# An antibody Fv against an RsaL-like helix-turn-helix protein

The starting design was an antibody Fv that sat across a loop and the neighboring helices of its target, an RsaL-like HTH domain-containing protein from Pseudogulbenkiania sp. Nothing was measured experimentally; all structures and binding effects were computed.

Target sequence: MSDQHQHRRTLFVAGDMRALRRSMGLNQADFWGAVSITQSAGSRYESGRRTPQPILELVRLIHVEGIKLAQLQREHVLEEMREAA

Starting design: VH: DVQLQESGPSLVKPSQTLSLTCSVTGDSITGDSWSWIRKFPGNRLEYMGYVRHDGDTYYNPSLKSRISITRDTSKNQYYLDLNSVTTEDTATYYCANYGGEYWGQGTLVTVSA VL: DIVLTQSPATLSVTPGNSVSLSCRASQSVSDDLHWYQQKSHESPRLLIKFASQLESGIPSRFSGSGSGTDFTLSINSVETEDFGMYFCQQSLGKLVTFGGGTKLEIK

Numbering runs sequentially along each chain, not by an antibody scheme. Binder residues are marked VH or VL, and unmarked residues belong to the target.

VH held the target loop from S47 to R50. VH G99, VH S33 and VH G31 made backbone-to-backbone hydrogen bonds with S47, G48 and R50, respectively, while VH D27 and VH D32 formed salt bridges with R49. VL covered the helices. There, VL D31 paired with R22, VL D32 bridged R18 and R22, VL F50 lay against R18, S43 and E46, and VL Q53 hydrogen-bonded to Q28, Q39 and S43.

Each variant was made from the best design so far, called the parent sequence.

## 1. VH R52F and VH H53Y

Together, VH R52F and VH H53Y were predicted to impair binding severely. VH R52 had only grazed A14, while VH H53 had rested against R50. The variant had no reliable placement on the target, so its new contacts were unknown. Tyrosine may have crowded R50, but either mutation could have been responsible.

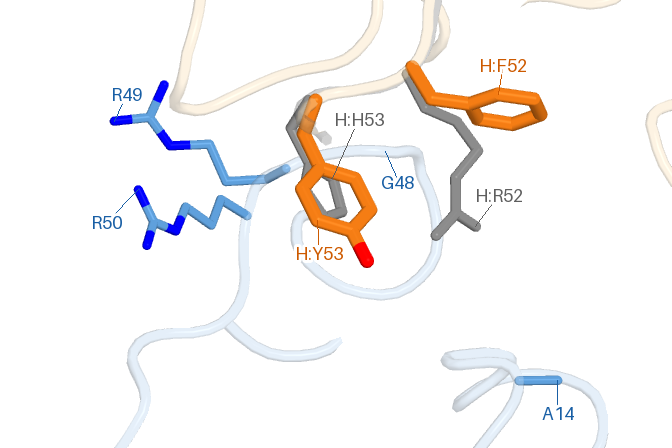
VH R52F and VH H53Y are overlaid on the parent pose near A14, R49 and R50, with old side chains gray, new ones orange and target residues blue. Dashes in these pictures mark polar contacts in a single prediction; the description keeps to bonds found in a majority of the models.

## 2. VH G99T

With VH G99T, the modelled interaction got much weaker. The glycine, in CDR-H3, had bonded to the backbone of S47, and threonine left no dependable complex. Such a close approach between main chains probably left little room for a side chain.

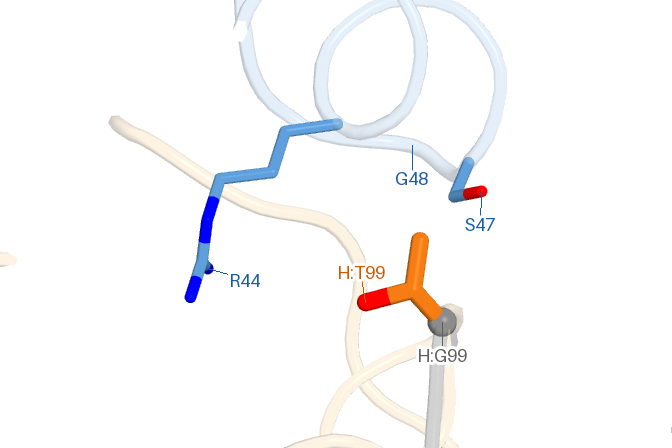
VH G99T is laid onto the parent pose beside R44, S47 and G48.

## 3. VL F50L

The calculation disfavored VL F50L. The phenylalanine in CDR-L2 had offered a flat face to R18, S43 and E46, and with leucine the pose became uncertain. Since both residues are hydrophobic, the size and shape of the ring may have mattered on this helical surface.

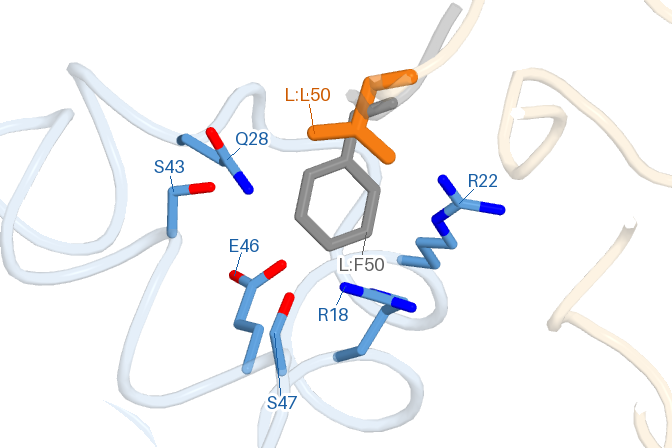
VL F50L is shown among target residues including R18, S43 and E46.

## 4. VL K49Y

The framework mutation VL K49Y was predicted to impair binding greatly. Lysine had merely brushed S43 and R44, yet the tyrosine variant could not be placed with confidence. Those slight contacts did not explain so large a loss.

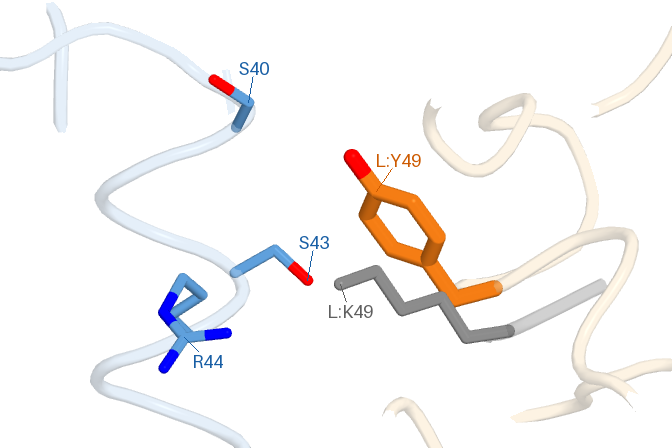
VL K49Y appears beside S40, S43 and R44.

## 5. VH G31H, VH G99L and VH Y102S

Combining VH G31H, VH G99L and VH Y102S made the modelled interaction far weaker. The glycines had bonded to the backbone at R50 and S47, whereas VH Y102 had scarcely reached R44. No clear pose emerged. Crowding at VH position 99 would agree with variant 2, though it was not isolated here.

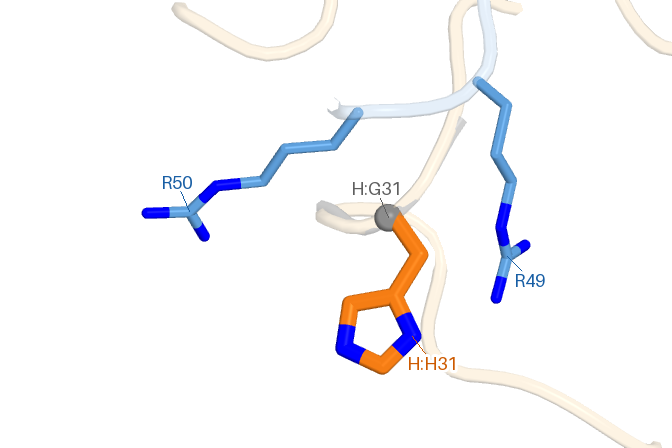
VH G31H is superimposed on the parent pose near R49 and R50.

## 6. VH D32E and VH S33M

The CDR-H1 pair VH D32E and VH S33M was strongly disfavored. Aspartate had lain against R49 in a salt bridge, and serine had fitted against G48, hydrogen-bonding through both backbone and side chain. The new contacts could not be established. Glutamate kept the charge but lengthened its reach, and methionine replaced a hydroxyl with bulk, so either might have spoiled a close fit.

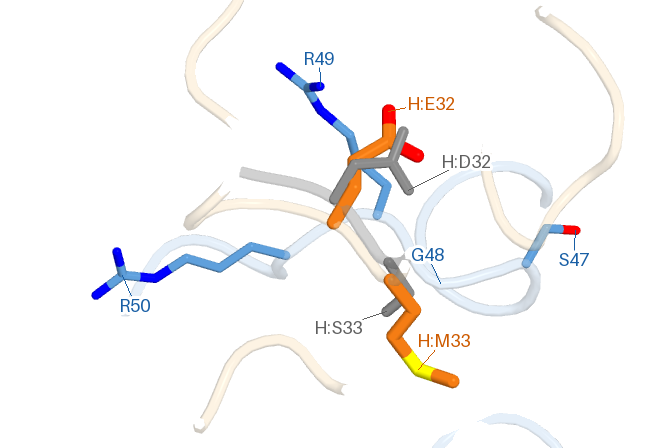
VH D32E and VH S33M are overlaid on the parent pose along S47 to R50.

## 7. VH Y98W and VL D32H

Predicted binding was badly impaired by VH Y98W with VL D32H. The tyrosine had leaned on S47, and the aspartate had paired with both R18 and R22. No trustworthy arrangement replaced these contacts. Histidine, usually neutral, would be a poorer partner for arginines, although the larger tryptophan may also have contributed.

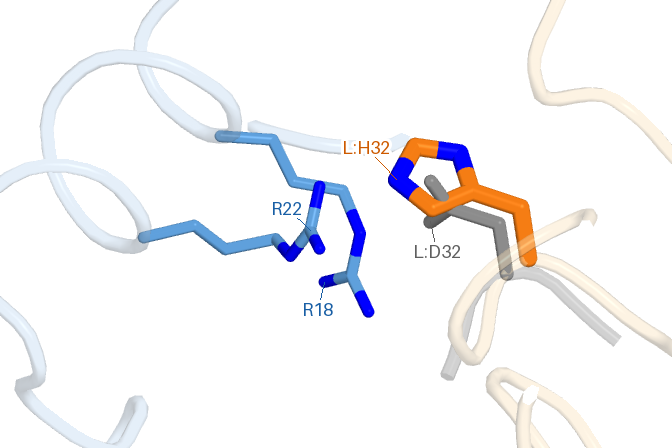
VL D32H is shown with R18 and R22.

## 8. VH G31Q, VH D56N and VH E101Y

The modelled interaction got stronger with VH G31Q, VH D56N and VH E101Y. VH Q31 kept the backbone bond to R50 and added another hydrogen bond to that residue. VH Y101 packed against R44, which glutamate had hardly touched; an aromatic ring can offer arginine a broad surface. VH position 56 made no steady contact before or after.

The gain plausibly came from adding contacts while preserving the hold on the loop, but no single mutation could be credited. All three entered the parent sequence.

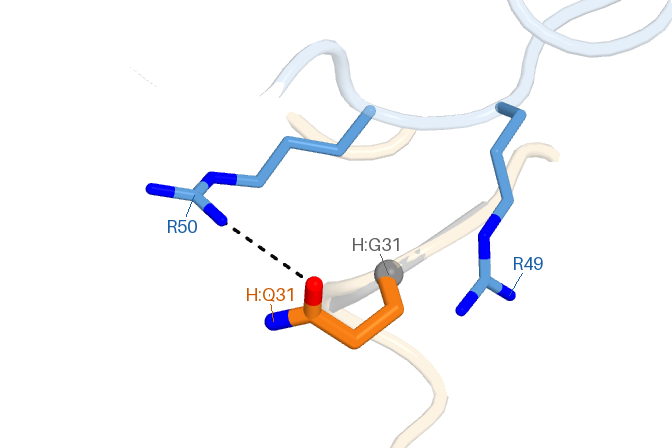
VH G31Q appears next to R49 and R50.

## 9. VH D27Q and VH D32S

VH D27Q with VH D32S was heavily disfavored against the new parent sequence. Both aspartates had formed salt bridges with R49, and without them the Fv found no convincing position. Glutamine and serine can hydrogen-bond, but probably could not replace the negative charge around that arginine.

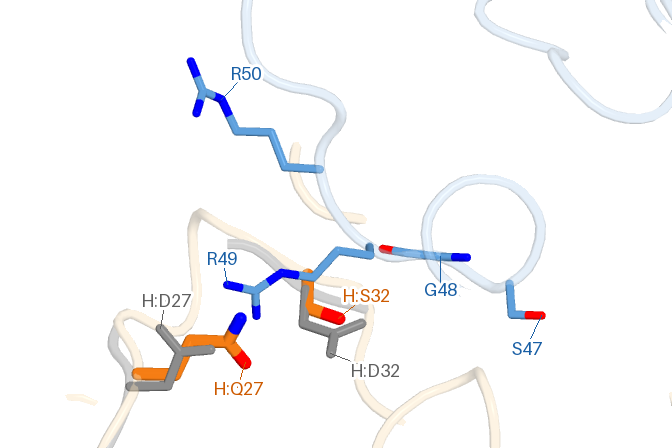
VH D27Q and VH D32S are laid onto the parent pose near S47 to R50.

## 10. VH D27N and VL F50W

VH D27N and VL F50W were together predicted to impair binding sharply. In the parent sequence, VH D27 had paired with R49, and VL F50 had covered R18 and S43. The variant's geometry was uncertain. Asparagine removed a charge with little change in shape, while tryptophan enlarged the ring, and either could have caused the loss.

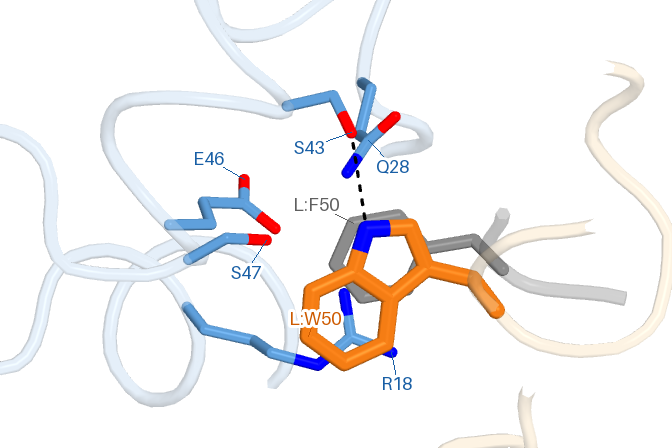
VL F50W is drawn with target residues including R18, Q28 and S43.

## 11. VH D32Y and VL S30E

A much weaker modelled interaction followed VH D32Y and VL S30E. Tyrosine removed an acidic partner of R49, while glutamate replaced a serine that had only skimmed R22. An acid near R22 might seem attractive, but no reliable pose showed such a pairing, and any benefit could have been hidden by the VH change.

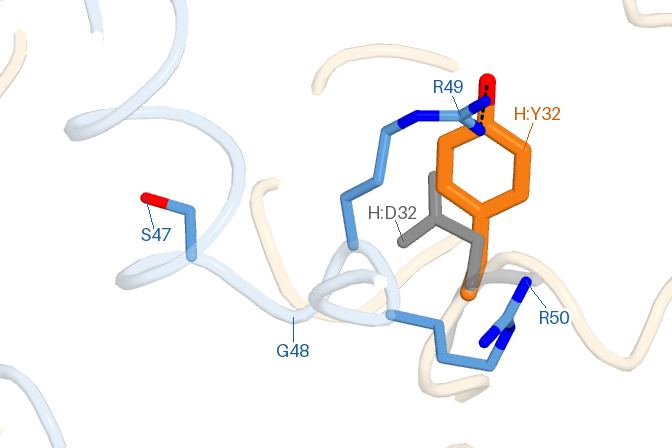
VH D32Y is shown beside the target loop from S47 to R50.

## 12. VH D32V and VH Y101D

The calculation strongly disfavored VH D32V with VH Y101D. These removed an acid paired with R49 and the ring lying against R44, leaving the complex poorly defined. Net charge was unchanged, which suggested that the placement of charges and packing surfaces mattered more than overall charge.

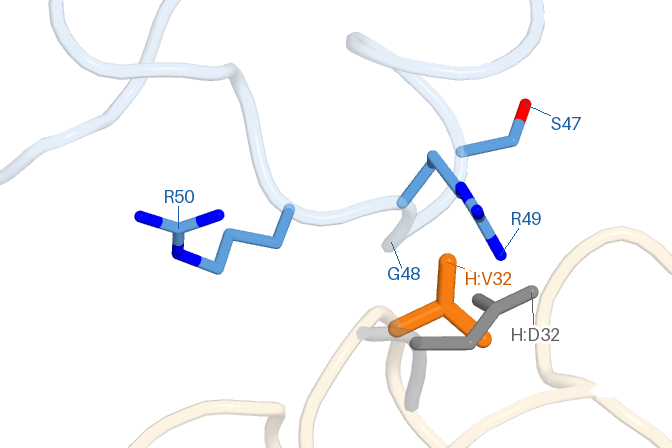
VH D32V is superimposed on the parent pose near S47 to R50.

## 13. VH Q31N, VH S33Y and VL K49S

The combination of VH Q31N, VH S33Y and VL K49S was predicted to impair binding severely. The original residues had hydrogen-bonded to R50, G48 and S47, respectively, with VL K49 more engaged than in the starting design. The replacements gave no dependable contacts. Tyrosine may have been too large beside G48, or the shorter side chains may have fallen short of their partners.

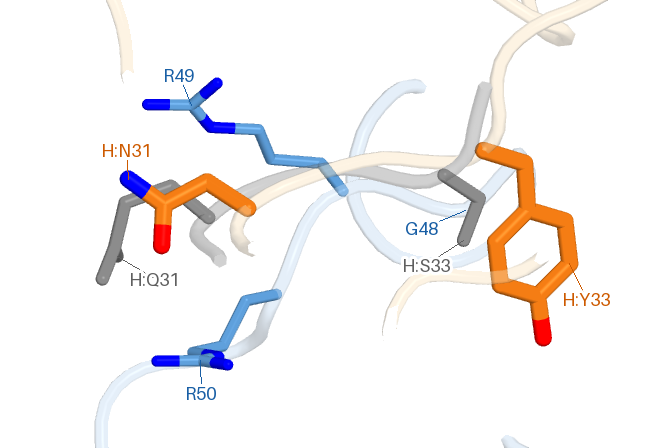
VH Q31N and VH S33Y appear with G48, R49 and R50.

## 14. VL L92Y

VL L92Y was predicted to improve binding and joined the parent sequence. Both leucine and tyrosine at this CDR-L3 position made only glancing contact with R22. The gain belonged to this mutation alone, but the contacts did not explain it.

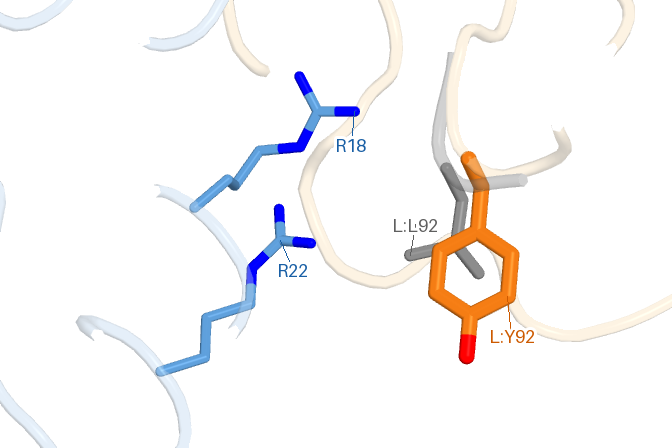
VL L92Y is shown near R18 and R22.

## 15. VH S33L and VL D32Q

With VH S33L and VL D32Q, the modelled interaction became far weaker. Leucine removed the small hydroxyl side chain at G48, and glutamine removed the charge shared by R18 and R22. No secure pose remained, perhaps because both chains had lost an anchor at once.

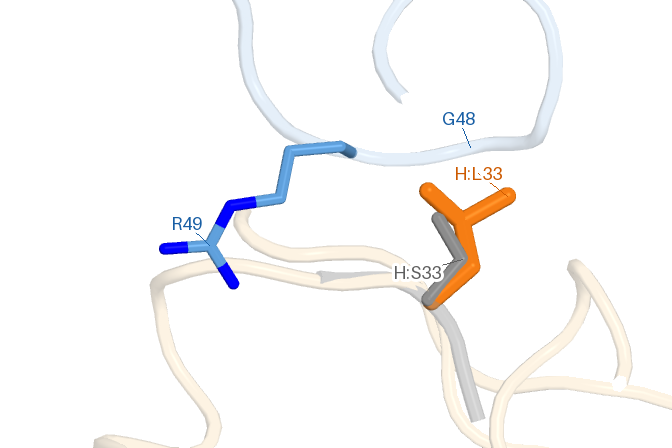
VH S33L is overlaid on the parent pose beside G48 and R49.

## 16. VH D32V, VH Y101E and VL Y92L

VH D32V, VH Y101E and VL Y92L were disfavored by a wide margin. Valine could not form the salt bridge to R49, and the other mutations restored starting residues, removing the ring against R44, its hydrogen bond to S43, and the tyrosine near R22. The new arrangement was unresolved. Variant 14 suggested a cost for the VL reversal, but the contributions could not be separated.

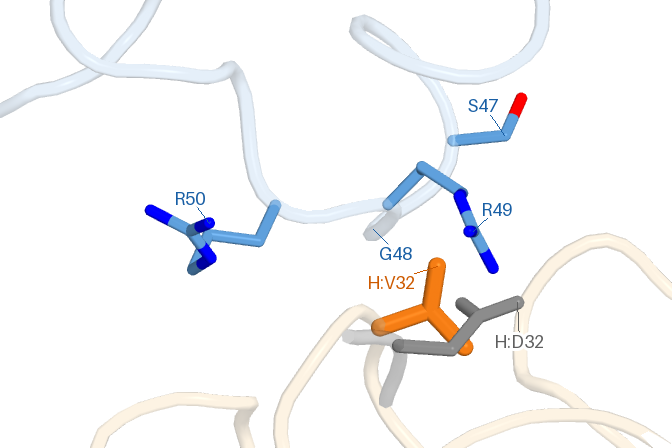
VH D32V is placed on the parent pose alongside S47 to R50.

## 17. VH D32H and VH G99S

Pairing VH D32H with VH G99S greatly impaired predicted binding. The aspartate had held R49 and the glycine had met the S47 backbone; their replacements yielded no reliable pose. Even serine may have been too large there, although losing the acid was also a plausible cause.

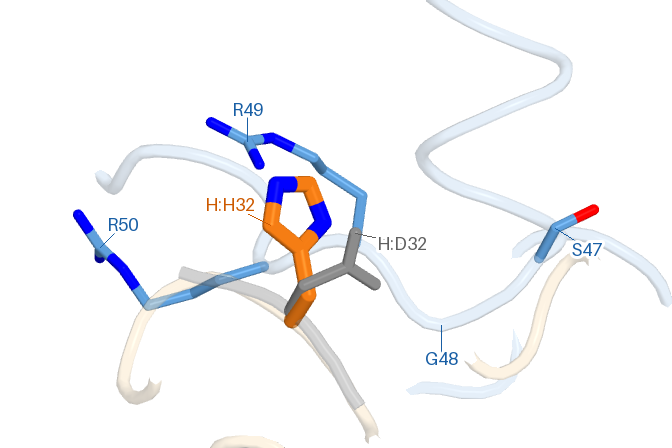
VH D32H is laid onto the parent pose next to S47 to R50.

## 18. VL S30R and VL E55Q

The calculation favored VL S30R with VL E55Q, and both were kept. Serine had hydrogen-bonded to R22, whereas arginine packed against it, bringing like charges close together. VL position 55 had no steady target contact in either form, and elsewhere VL F50 lost its packing against R18.

Arginines can stack when nearby acids offset their repulsion, as VL D31 and VL D32 might have done. Still, the contacts did not clearly explain the gain, and neither mutation was tried alone.

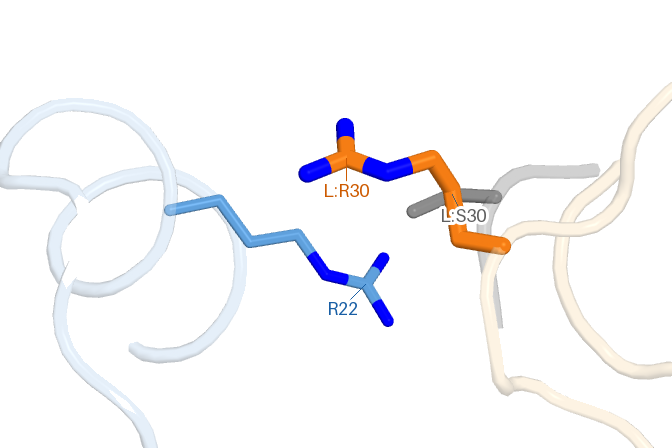
VL S30R is drawn beside R22.

## The final design and what the target wants

Variant 18 was the best overall, with a confidently modelled interface and far better predicted binding than the start. It carried VH G31Q, VH D56N, VH E101Y, VL S30R, VL E55Q and VL L92Y.

Final design: VH: DVQLQESGPSLVKPSQTLSLTCSVTGDSITQDSWSWIRKFPGNRLEYMGYVRHDGNTYYNPSLKSRISITRDTSKNQYYLDLNSVTTEDTATYYCANYGGYYWGQGTLVTVSA VL: DIVLTQSPATLSVTPGNSVSLSCRASQSVRDDLHWYQQKSHESPRLLIKFASQLQSGIPSRFSGSGSGTDFTLSINSVETEDFGMYFCQQSYGKLVTFGGGTKLEIK

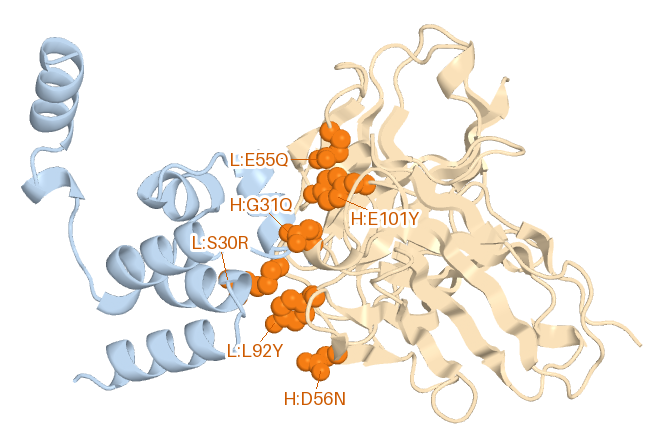
The final complex shows the target in pale blue and the binder in pale orange, with side chains that differ from the start as orange spheres.

On this arginine-rich surface, the predictions favored well-placed acids: VH D27 and VH D32 at R49, VL D31 at R22, and VL D32 at R18 and R22. They also favored small residues against the loop backbone, namely VH G99 at S47 and VH S33 at G48. Of these positions, only VH G99 was changed alone, and VL D31 was never changed.

Along the helices, the calculation preferred VL F50 to leucine and VL K49 to tyrosine. In the final model, the phenylalanine lay against Q28 and S43, the lysine hydrogen-bonded to S47, and VL Q53 supplied further polar contacts.

The predicted gains came around this core, in variants with a hydrogen-bonding VH Q31 at R50, an aromatic VH Y101 at R44, and VL Y92 and VL R30 near R22. Only VL Y92 was shown to help the prediction by itself. Overall, the predictions favored building on these edges while avoiding loss of the salt-bridging acids, added bulk at VH S33 or VH G99, and reshaping of VL K49 or VL F50.